# Fitting a nanobody to a VRR-NUC domain

An arginine stands at the end of an exposed strand in the VRR-NUC domain-containing protein from Veillonella, offering a binder both a positive charge and a backbone to pair with. The binder here is a nanobody, followed through a ranked series of variants. All structures and outcomes are computed rather than measured.

Target sequence: MEWTEKQVEAFMKSEAQKRGCLFYKFVSPGNDGVPDRILITKNGRVHFIELKTTKGRLSPTQQVQIGRLEEHNAQVCVVRGKEGVINFFEEAGL

Starting nanobody: EVQLLESGGGEVQPGGSLRLSCAASGFTLDDYDMSWYRQAPGKQREWVSTIDDDGGLDYAESVKGRFTISRDNAKNTLYLQMSSLRAEDTAVYYCARIREYNAGRRLRNSGSVWGQGTLVTVKP

The two are predicted to dock like this:
Amino acid sequence: MEWTEKQVEAFMKSEAQKRGCLFYKFVSPGNDGVPDRILITKNGRVHFIELKTTKGRLSPTQQVQIGRLEEHNAQVCVVRGKEGVINFFEEAGL
Amino acid sequence: EVQLLESGGGEVQPGGSLRLSCAASGFTLDDYDMSWYRQAPGKQREWVSTIDDDGGLDYAESVKGRFTISRDNAKNTLYLQMSSLRAEDTAVYYCARIREYNAGRRLRNSGSVWGQGTLVTVKP
Repeated sequence: MEWTEKQVEAFMKSEAQKRGCLFYKFVSPGNDGVPDRILITKNGRVHFIELKTTKGRLSPTQQVQIGRLEEHNAQVCVVRGKEGVINFFEEAGL
Repeated sequence: EVQLLESGGGEVQPGGSLRLSCAASGFTLDDYDMSWYRQAPGKQREWVSTIDDDGGLDYAESVKGRFTISRDNAKNTLYLQMSSLRAEDTAVYYCARIREYNAGRRLRNSGSVWGQGTLVTVKP
């Protein structure tokens, strides 16, 4: 059964806490579409995370903000569903 | 090695048309969401269009009805057909595969992939 975005968020929060990572909501007033979360690892790496359901689509404002973050060499990624969370942590070695 | 290479840019008069191409190597293009972005001189990078792995299409409001994204899976190439071009469309155009984690699609060495860009100039 496909998880809601809220369920994906809660799972990622739990998995981040298990690994000693900070997992904060990211809000930038006046800049609609910024990624939902910031994840900070114990060694100081910062990840901007856009959380989605498995088939959720990025909005135009989210696409714009992701492009801006990439232009500035920020680490940005889209994480979809339970398996996306699992694969994010595995690839990052966390 | 994963690469994207844009081509097809050039100078065009207002109202004209161009077709941009983006050749992908090192991965199968239709397994991923693929996007076009653009960056005008002195401006931040702007999203233009996305084709998802299911073939769903999305466009920035400023280009709807004028631009068409497509792909040719046999050639592993992404396209942007641009028509009714305006001076404000002048920019370097980039194709991109944005970093994404989902079920069954783990990309080792999986940062976002960007091409070097192709310049489109619409003369006033």

Numbering runs sequentially along each chain, not by an antibody scheme. Residues belong to the binder unless marked as the target's.

At the start, D33 and E100 form salt bridges with that arginine, target R80, while the CDR3 backbone pairs with target V78 and R80. Framework residues cover the target helix from P60 to E71, and CDR2 reaches target R57. This design is the first lead.

## Round 1: E100W, Y101M and L107K

E100 pairs with target R80, Y101 lies between the target's C77 strand and F88 helix, and L107 grazes target E91. The complex bearing all three swaps is predicted to be looser than with the current lead, which stays.

No reliable pose emerges. Losing a salt bridge and an aromatic ring could both matter, but their effects cannot be separated.

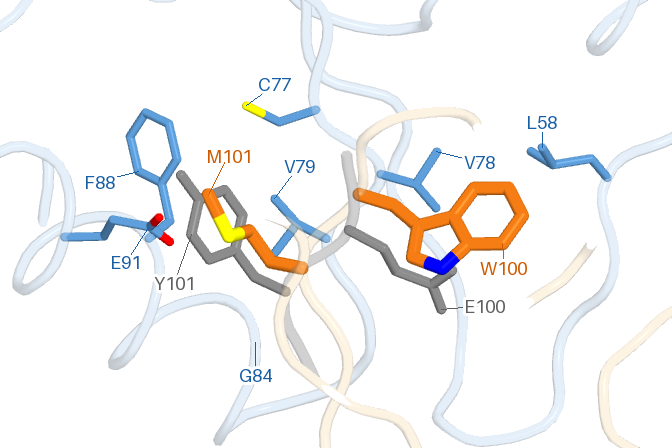
Y101M and E100W near target C77, V78 and F88, with old side chains gray, new ones orange and target residues blue. Dashes in these pictures mark polar contacts in a single prediction; the text goes by what most predictions agree on, which may be fewer bonds.

## Round 2: L107R

This swap changes only the leucine that grazes target E91. On this prediction, L107R would make binding stronger, and it joins the lead.

The arginine also makes only glancing contact, so the contacts do not explain the gain. Longer-range attraction to the acidic target E91 is one possibility.

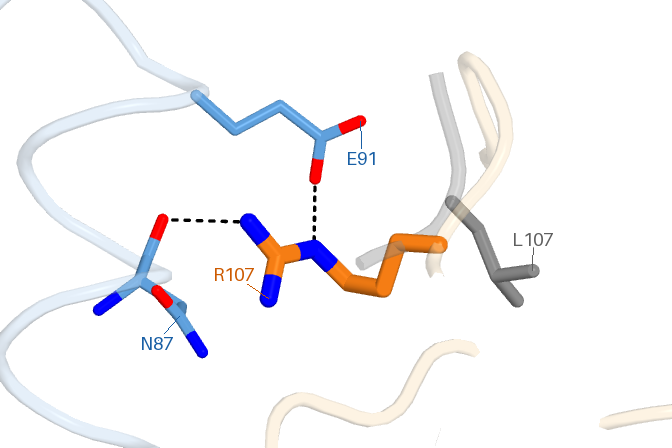
L107R beside target N87 and E91.

## Round 3: Y101N and N102Y

Y101 nestles among target C77, G84, N87, F88 and E91, while N102 rests on target R80. The modeled pair of swaps appears to impair binding severely, and the lead stands.

The variant cannot be placed with confidence. A small polar asparagine probably fills the tyrosine's space poorly, though N102Y may contribute.

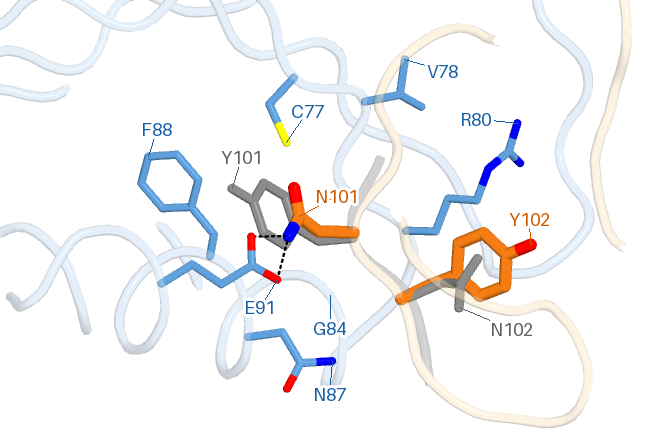
Y101N and N102Y with target C77, R80, N87 and F88.

## Round 4: L57I and R99K

The backbone of L57 hydrogen-bonds to target R57, while R99 lies against target C77 and pairs its backbone with target V78. These swaps are expected to leave the nanobody binding about as tightly, and neither is kept.

K99 preserves both contacts, as suits a conservative change. I57 only brushes target R57, but D58 gains a salt bridge to it, perhaps compensating.

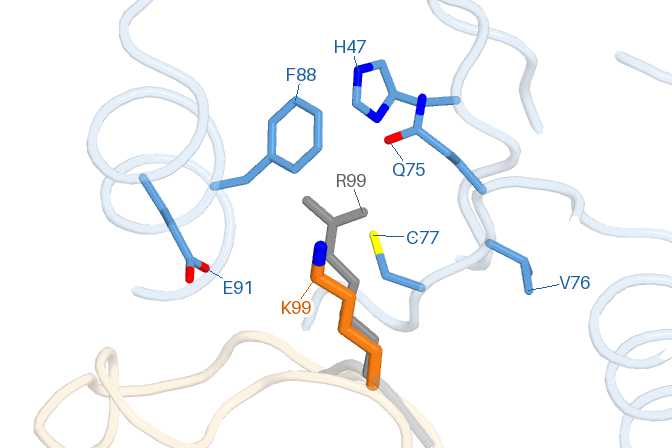
R99K near target Q75, V76 and C77.

## Round 5: D52Y and G111S

In CDR2, D52 forms a salt bridge with target R57; in CDR3, G111 has no lasting contact. The computed complex is likely tighter than with the current lead, so both swaps are carried forward.

Y52 lies against target R57 and hydrogen-bonds to the backbone of target L58, while D54 takes over the salt bridge. Added packing with the charge pair preserved is a plausible reason, although S111, still without a steady contact, could influence loop shape.

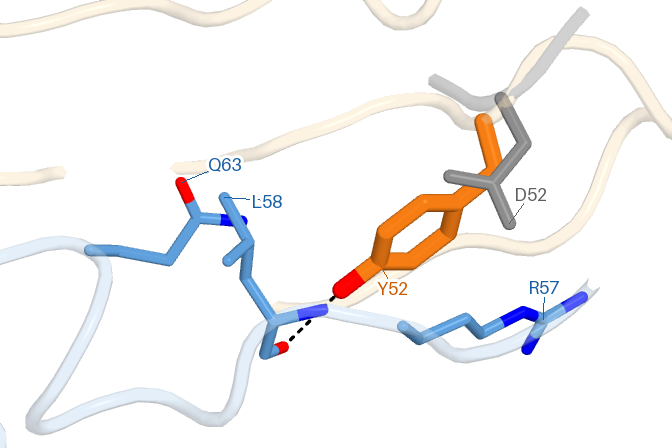
D52Y with target R57, L58 and Q63.

## Round 6: R99E, R106N and S110H

R99 sits on target C77, R106 has no stable partner in the current lead, and the S110 backbone hydrogen-bonds to target E91. On this prediction, the three swaps would make binding much weaker, and they are dropped.

There is no dependable pose to inspect. Removing two positive charges and adding a negative one may suit CDR3 poorly near target E91.

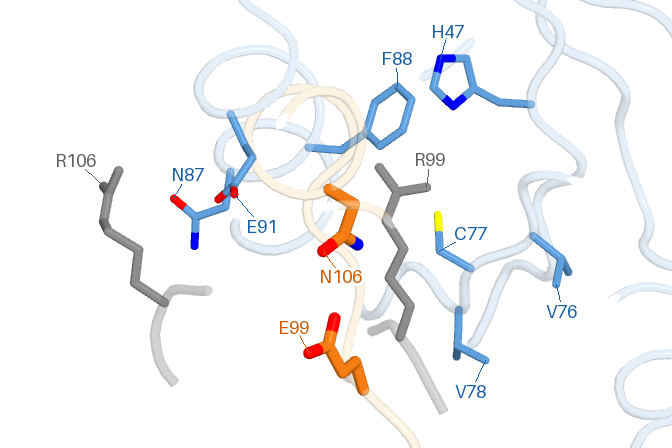
R99E and R106N, laid onto the earlier design's pose, near target C77, N87 and E91.

## Round 7: Y52D and E100H

Y52 contacts target R57 and L58, while E100 touches target V78 and pairs with target R80. As modeled, these swaps appear to impair binding, leaving the lead unchanged.

D52 recovers its salt bridge but gives up the tyrosine's contacts. H100 rests against target R80 with a hydrogen bond in place of the salt bridge. Either trade could account for the loss.

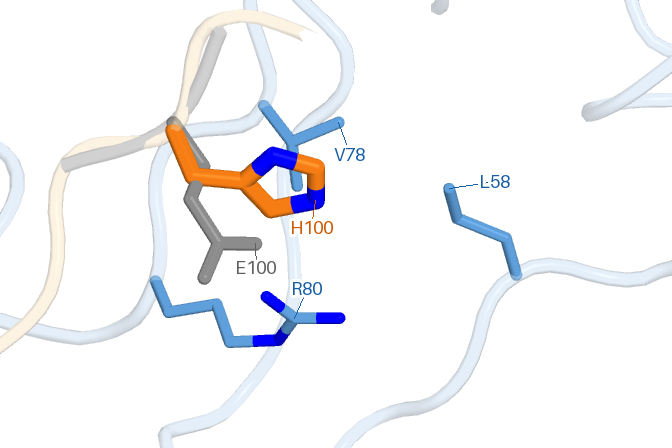
E100H with target L58, V78 and R80.

## Round 8: I98R, R99A and S112A

In CDR3, I98 touches target I66, R99 lies along the target strand, and S112 hydrogen-bonds to target E70. The swaps are predicted to leave the nanobody binding far more tightly, and all three enter the lead.

R98 reaches target L58 and hydrogen-bonds to target Q63, despite the nearby positive charge of target R80. W47 and Y52 also gain hydrogen bonds to target Q63. A99 keeps the strand contacts, suggesting they need no long side chain, while A112 only skims target E70. The richer hydrogen-bond network may explain the gain, but no single swap can be credited.

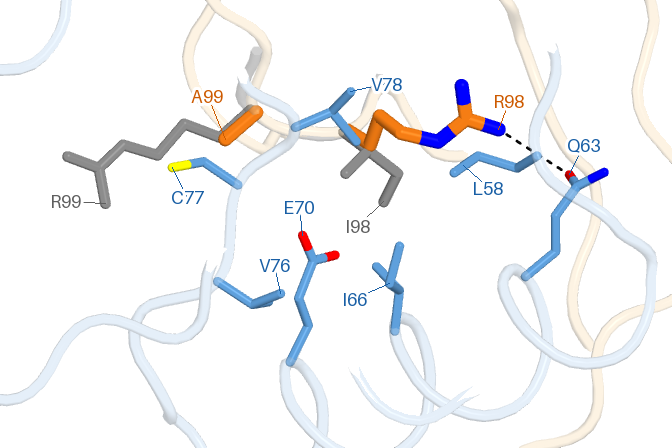
R99A and I98R near target L58, Q63, I66 and C77.

## Round 9: D54E

This swap lengthens the CDR2 acid paired with target R57 by one carbon. The modeled complex is likely far looser than with the current lead, so D54 stays.

E54 retains the salt bridge, and R107 even gains one with target E83. The contacts do not explain this result.

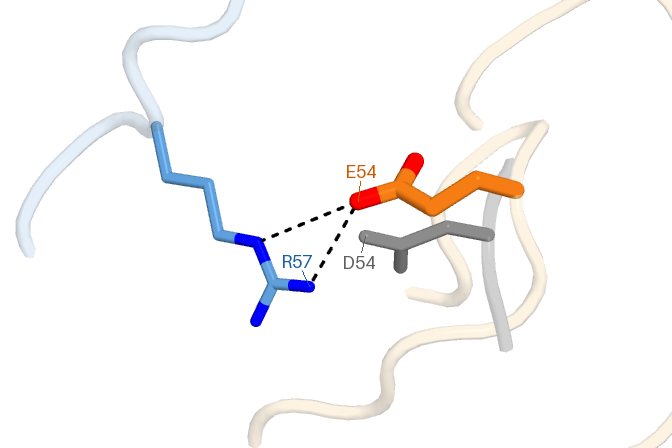
D54E beside target R57.

## Round 10: Y101V, R107T and N109Y

In the current lead, Y101 spans the target's strand and helix, R107 now rests on target T54, and N109 hydrogen-bonds to target N87 and E91. On this prediction, the swaps would make binding much weaker, and none is kept.

V101 holds the backbone pairing but no longer reaches target E91. T107 loses steady contact, and Y109 touches target E91 without either hydrogen bond. These losses seem to outweigh a new salt bridge between R108 and target E90.

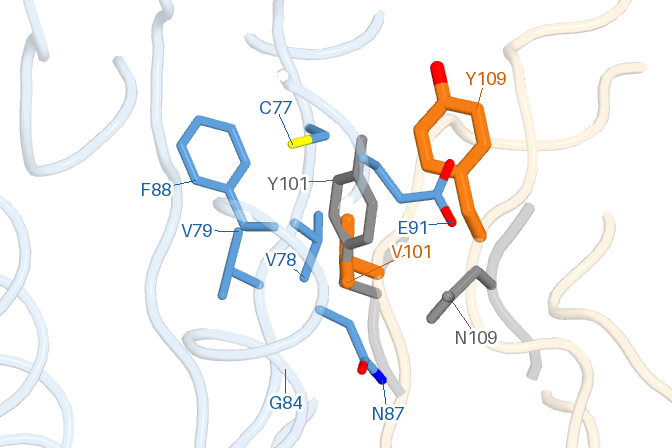
Y101V and N109Y with target C77, N87, F88 and E91.

## Round 11: R107K and N109D

These swaps replace the arginine on target T54 and the asparagine bonded to target N87 and E91. Modeled together, they appear to impair binding greatly, and the lead holds.

Neither new residue keeps a steady contact. Aspartate lacks the amide's hydrogen-bond donor and may be repelled by target E91, though the lysine could share responsibility.

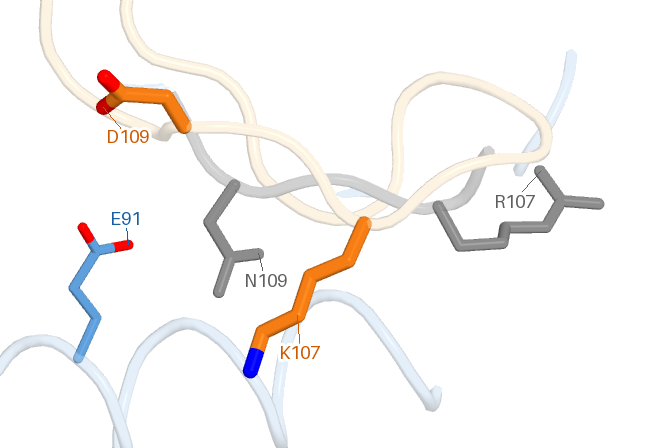
R107K and N109D near target E91, with the old binder laid onto the new pose.

## Round 12: E100G

E100 lies on target V78 and offers its charge to target R80. Glycine here is expected to leave the nanobody binding far less tightly, so E100 remains.

G100 merely brushes the target strand, the salt bridge is gone, and contacts rearrange along the target helix around E70 and E71. As with histidine, the lost charge pair is a likely cause; glycine may also loosen the loop.

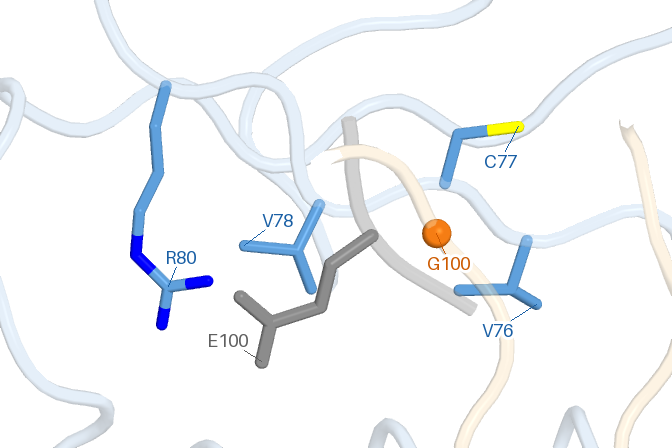
E100G with target V76, C77, V78 and R80.

## Round 13: A103W

A103, in CDR3, makes only light contact with target R80. The complex bearing A103W is predicted to be far looser than with the current lead, and the swap is set aside.

W103 does lie against target R80, so the contacts offer no clear explanation. The large ring may be hard for the loop to accommodate.

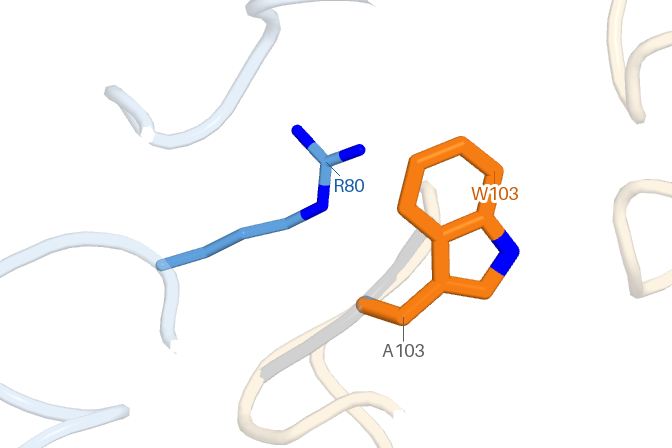
A103W beside target R80.

## Round 14: Y52F and Y101R

Y52 hydrogen-bonds to target L58 and Q63, and Y101 sits among target C77, V79 and F88. On this prediction, the swaps would make binding much weaker, and the lead is retained.

The pose shifts. F52 still touches target R57 but, lacking a hydroxyl, loses its hydrogen bonds. R101 abandons the strand pairing, bonds to the backbone of target K55 and lands near target R57 and R80. Lost anchoring and charge repulsion probably both contribute.

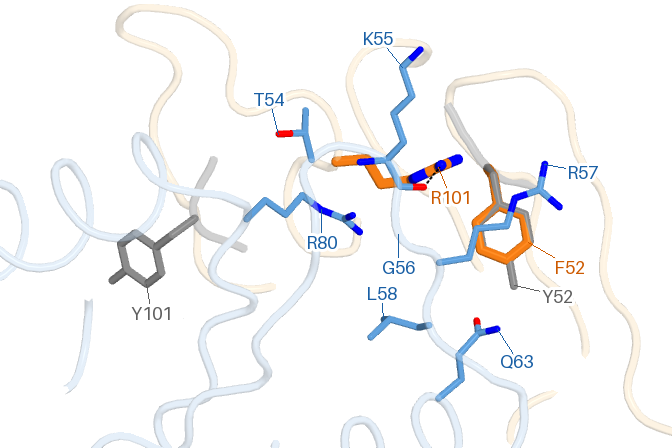
Y101R and Y52F near target K55, R57, Q63 and R80, with the old binder laid onto the new pose.

## Round 15: A99R, N102T and R107P

A99 touches target C77, N102 hydrogen-bonds to the backbone of target R80, and R107 meets target T54. The modeled combination appears to impair binding and is not adopted.

R99 adds a hydrogen bond to target Q75, T102 trades the bond to target R80 for one to target N87, and P107 moves to target E91. Meanwhile, N109 lets go of target N87. A reshaped loop may be responsible, but no swap is isolated.

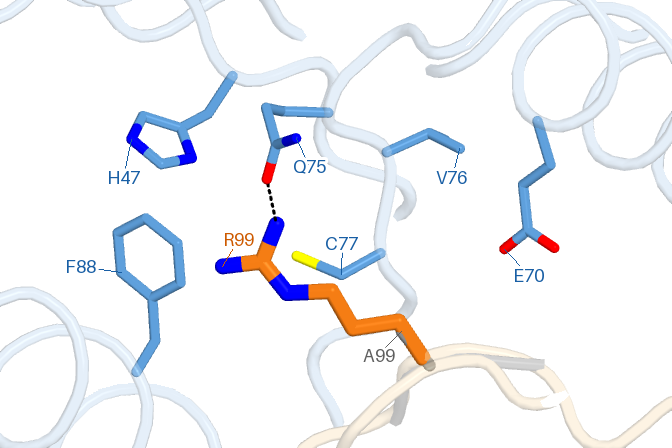
A99R near target Q75, V76 and C77.

## Round 16: A112I

A112, late in CDR3, just reaches target E70. Isoleucine is predicted to leave the nanobody binding far less tightly, so alanine stays.

No trustworthy pose results. Since serine and alanine both permit one, the branched side chain is probably too bulky.

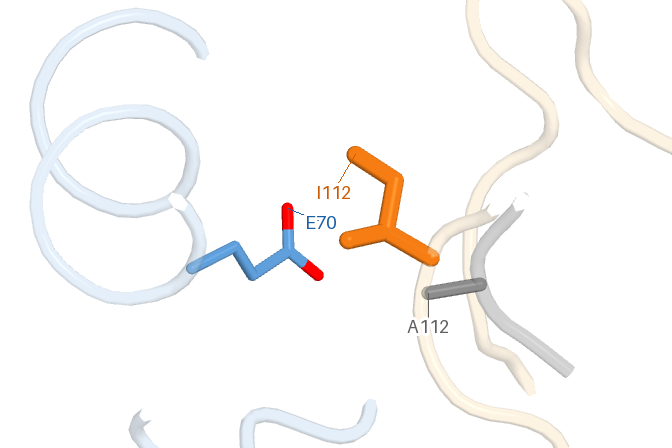
A112I beside target E70.

## Round 17: R98H, N102Y and N109V

R98 hydrogen-bonds to target Q63, N102 to the backbone of target R80, and N109 to target N87 and E91. The computed complex is likely far looser than with the current lead, which is kept.

H98 bonds to target Q63 and E70, but W47 and Y52 lose their bonds to target Q63. Y102 and V109 touch the target without the asparagines' hydrogen bonds. These polar losses together may explain the decline.

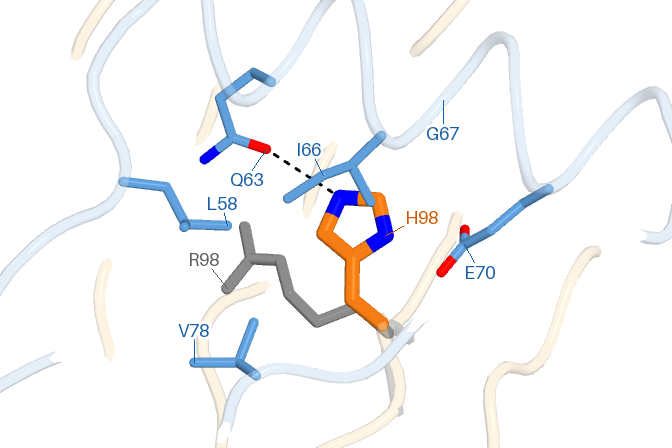
R98H with target L58, Q63, I66 and E70.

## What this target wants from a binder

The best design is the lead from round 8, predicted to bind far more tightly than the start. It carries D52Y, I98R, R99A, L107R, G111S and S112A.

Final sequence: EVQLLESGGGEVQPGGSLRLSCAASGFTLDDYDMSWYRQAPGKQREWVSTIYDDGGLDYAESVKGRFTISRDNAKNTLYLQMSSLRAEDTAVYYCARRAEYNAGRRRRNSSAVWGQGTLVTVKP

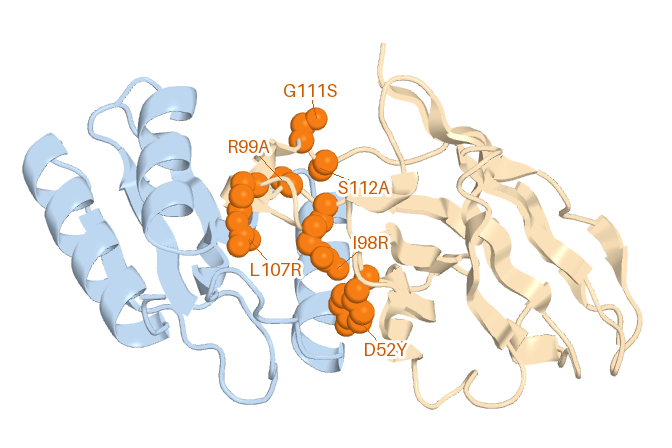
The whole final complex, with the target pale blue, the binder pale orange and side chains that differ from the start as orange spheres.

The predictions favor a CDR3 that pairs its backbone with the target strand at V78 and R80. Alanine suffices at 99, glutamate at 100 complements target R80 alongside D33, and tyrosine at 101 fills the space between strand and helix. Asparagines at 102 and 109 supply hydrogen bonds, and arginine is preferred to leucine at 107. The evidence for 99, 101, 102 and 109 comes only from combined swaps.

Elsewhere, the favored design surrounds target Q63 with hydrogen bonds from W47, T50, Y52 and R98, and meets target R57 with a tyrosine at 52 and an aspartate at 54. Framework residues Y37, Q39, Q44, R45 and W114 cover the helix through target E71, though none is varied here.

The predictions argue against bulk at 103 and 112, against removing the acid at 100 and, less directly, against replacing Y101 or adding acids at 99 and 109. They also disfavor glutamate at 54, where keeping the charge and the salt bridge is not enough.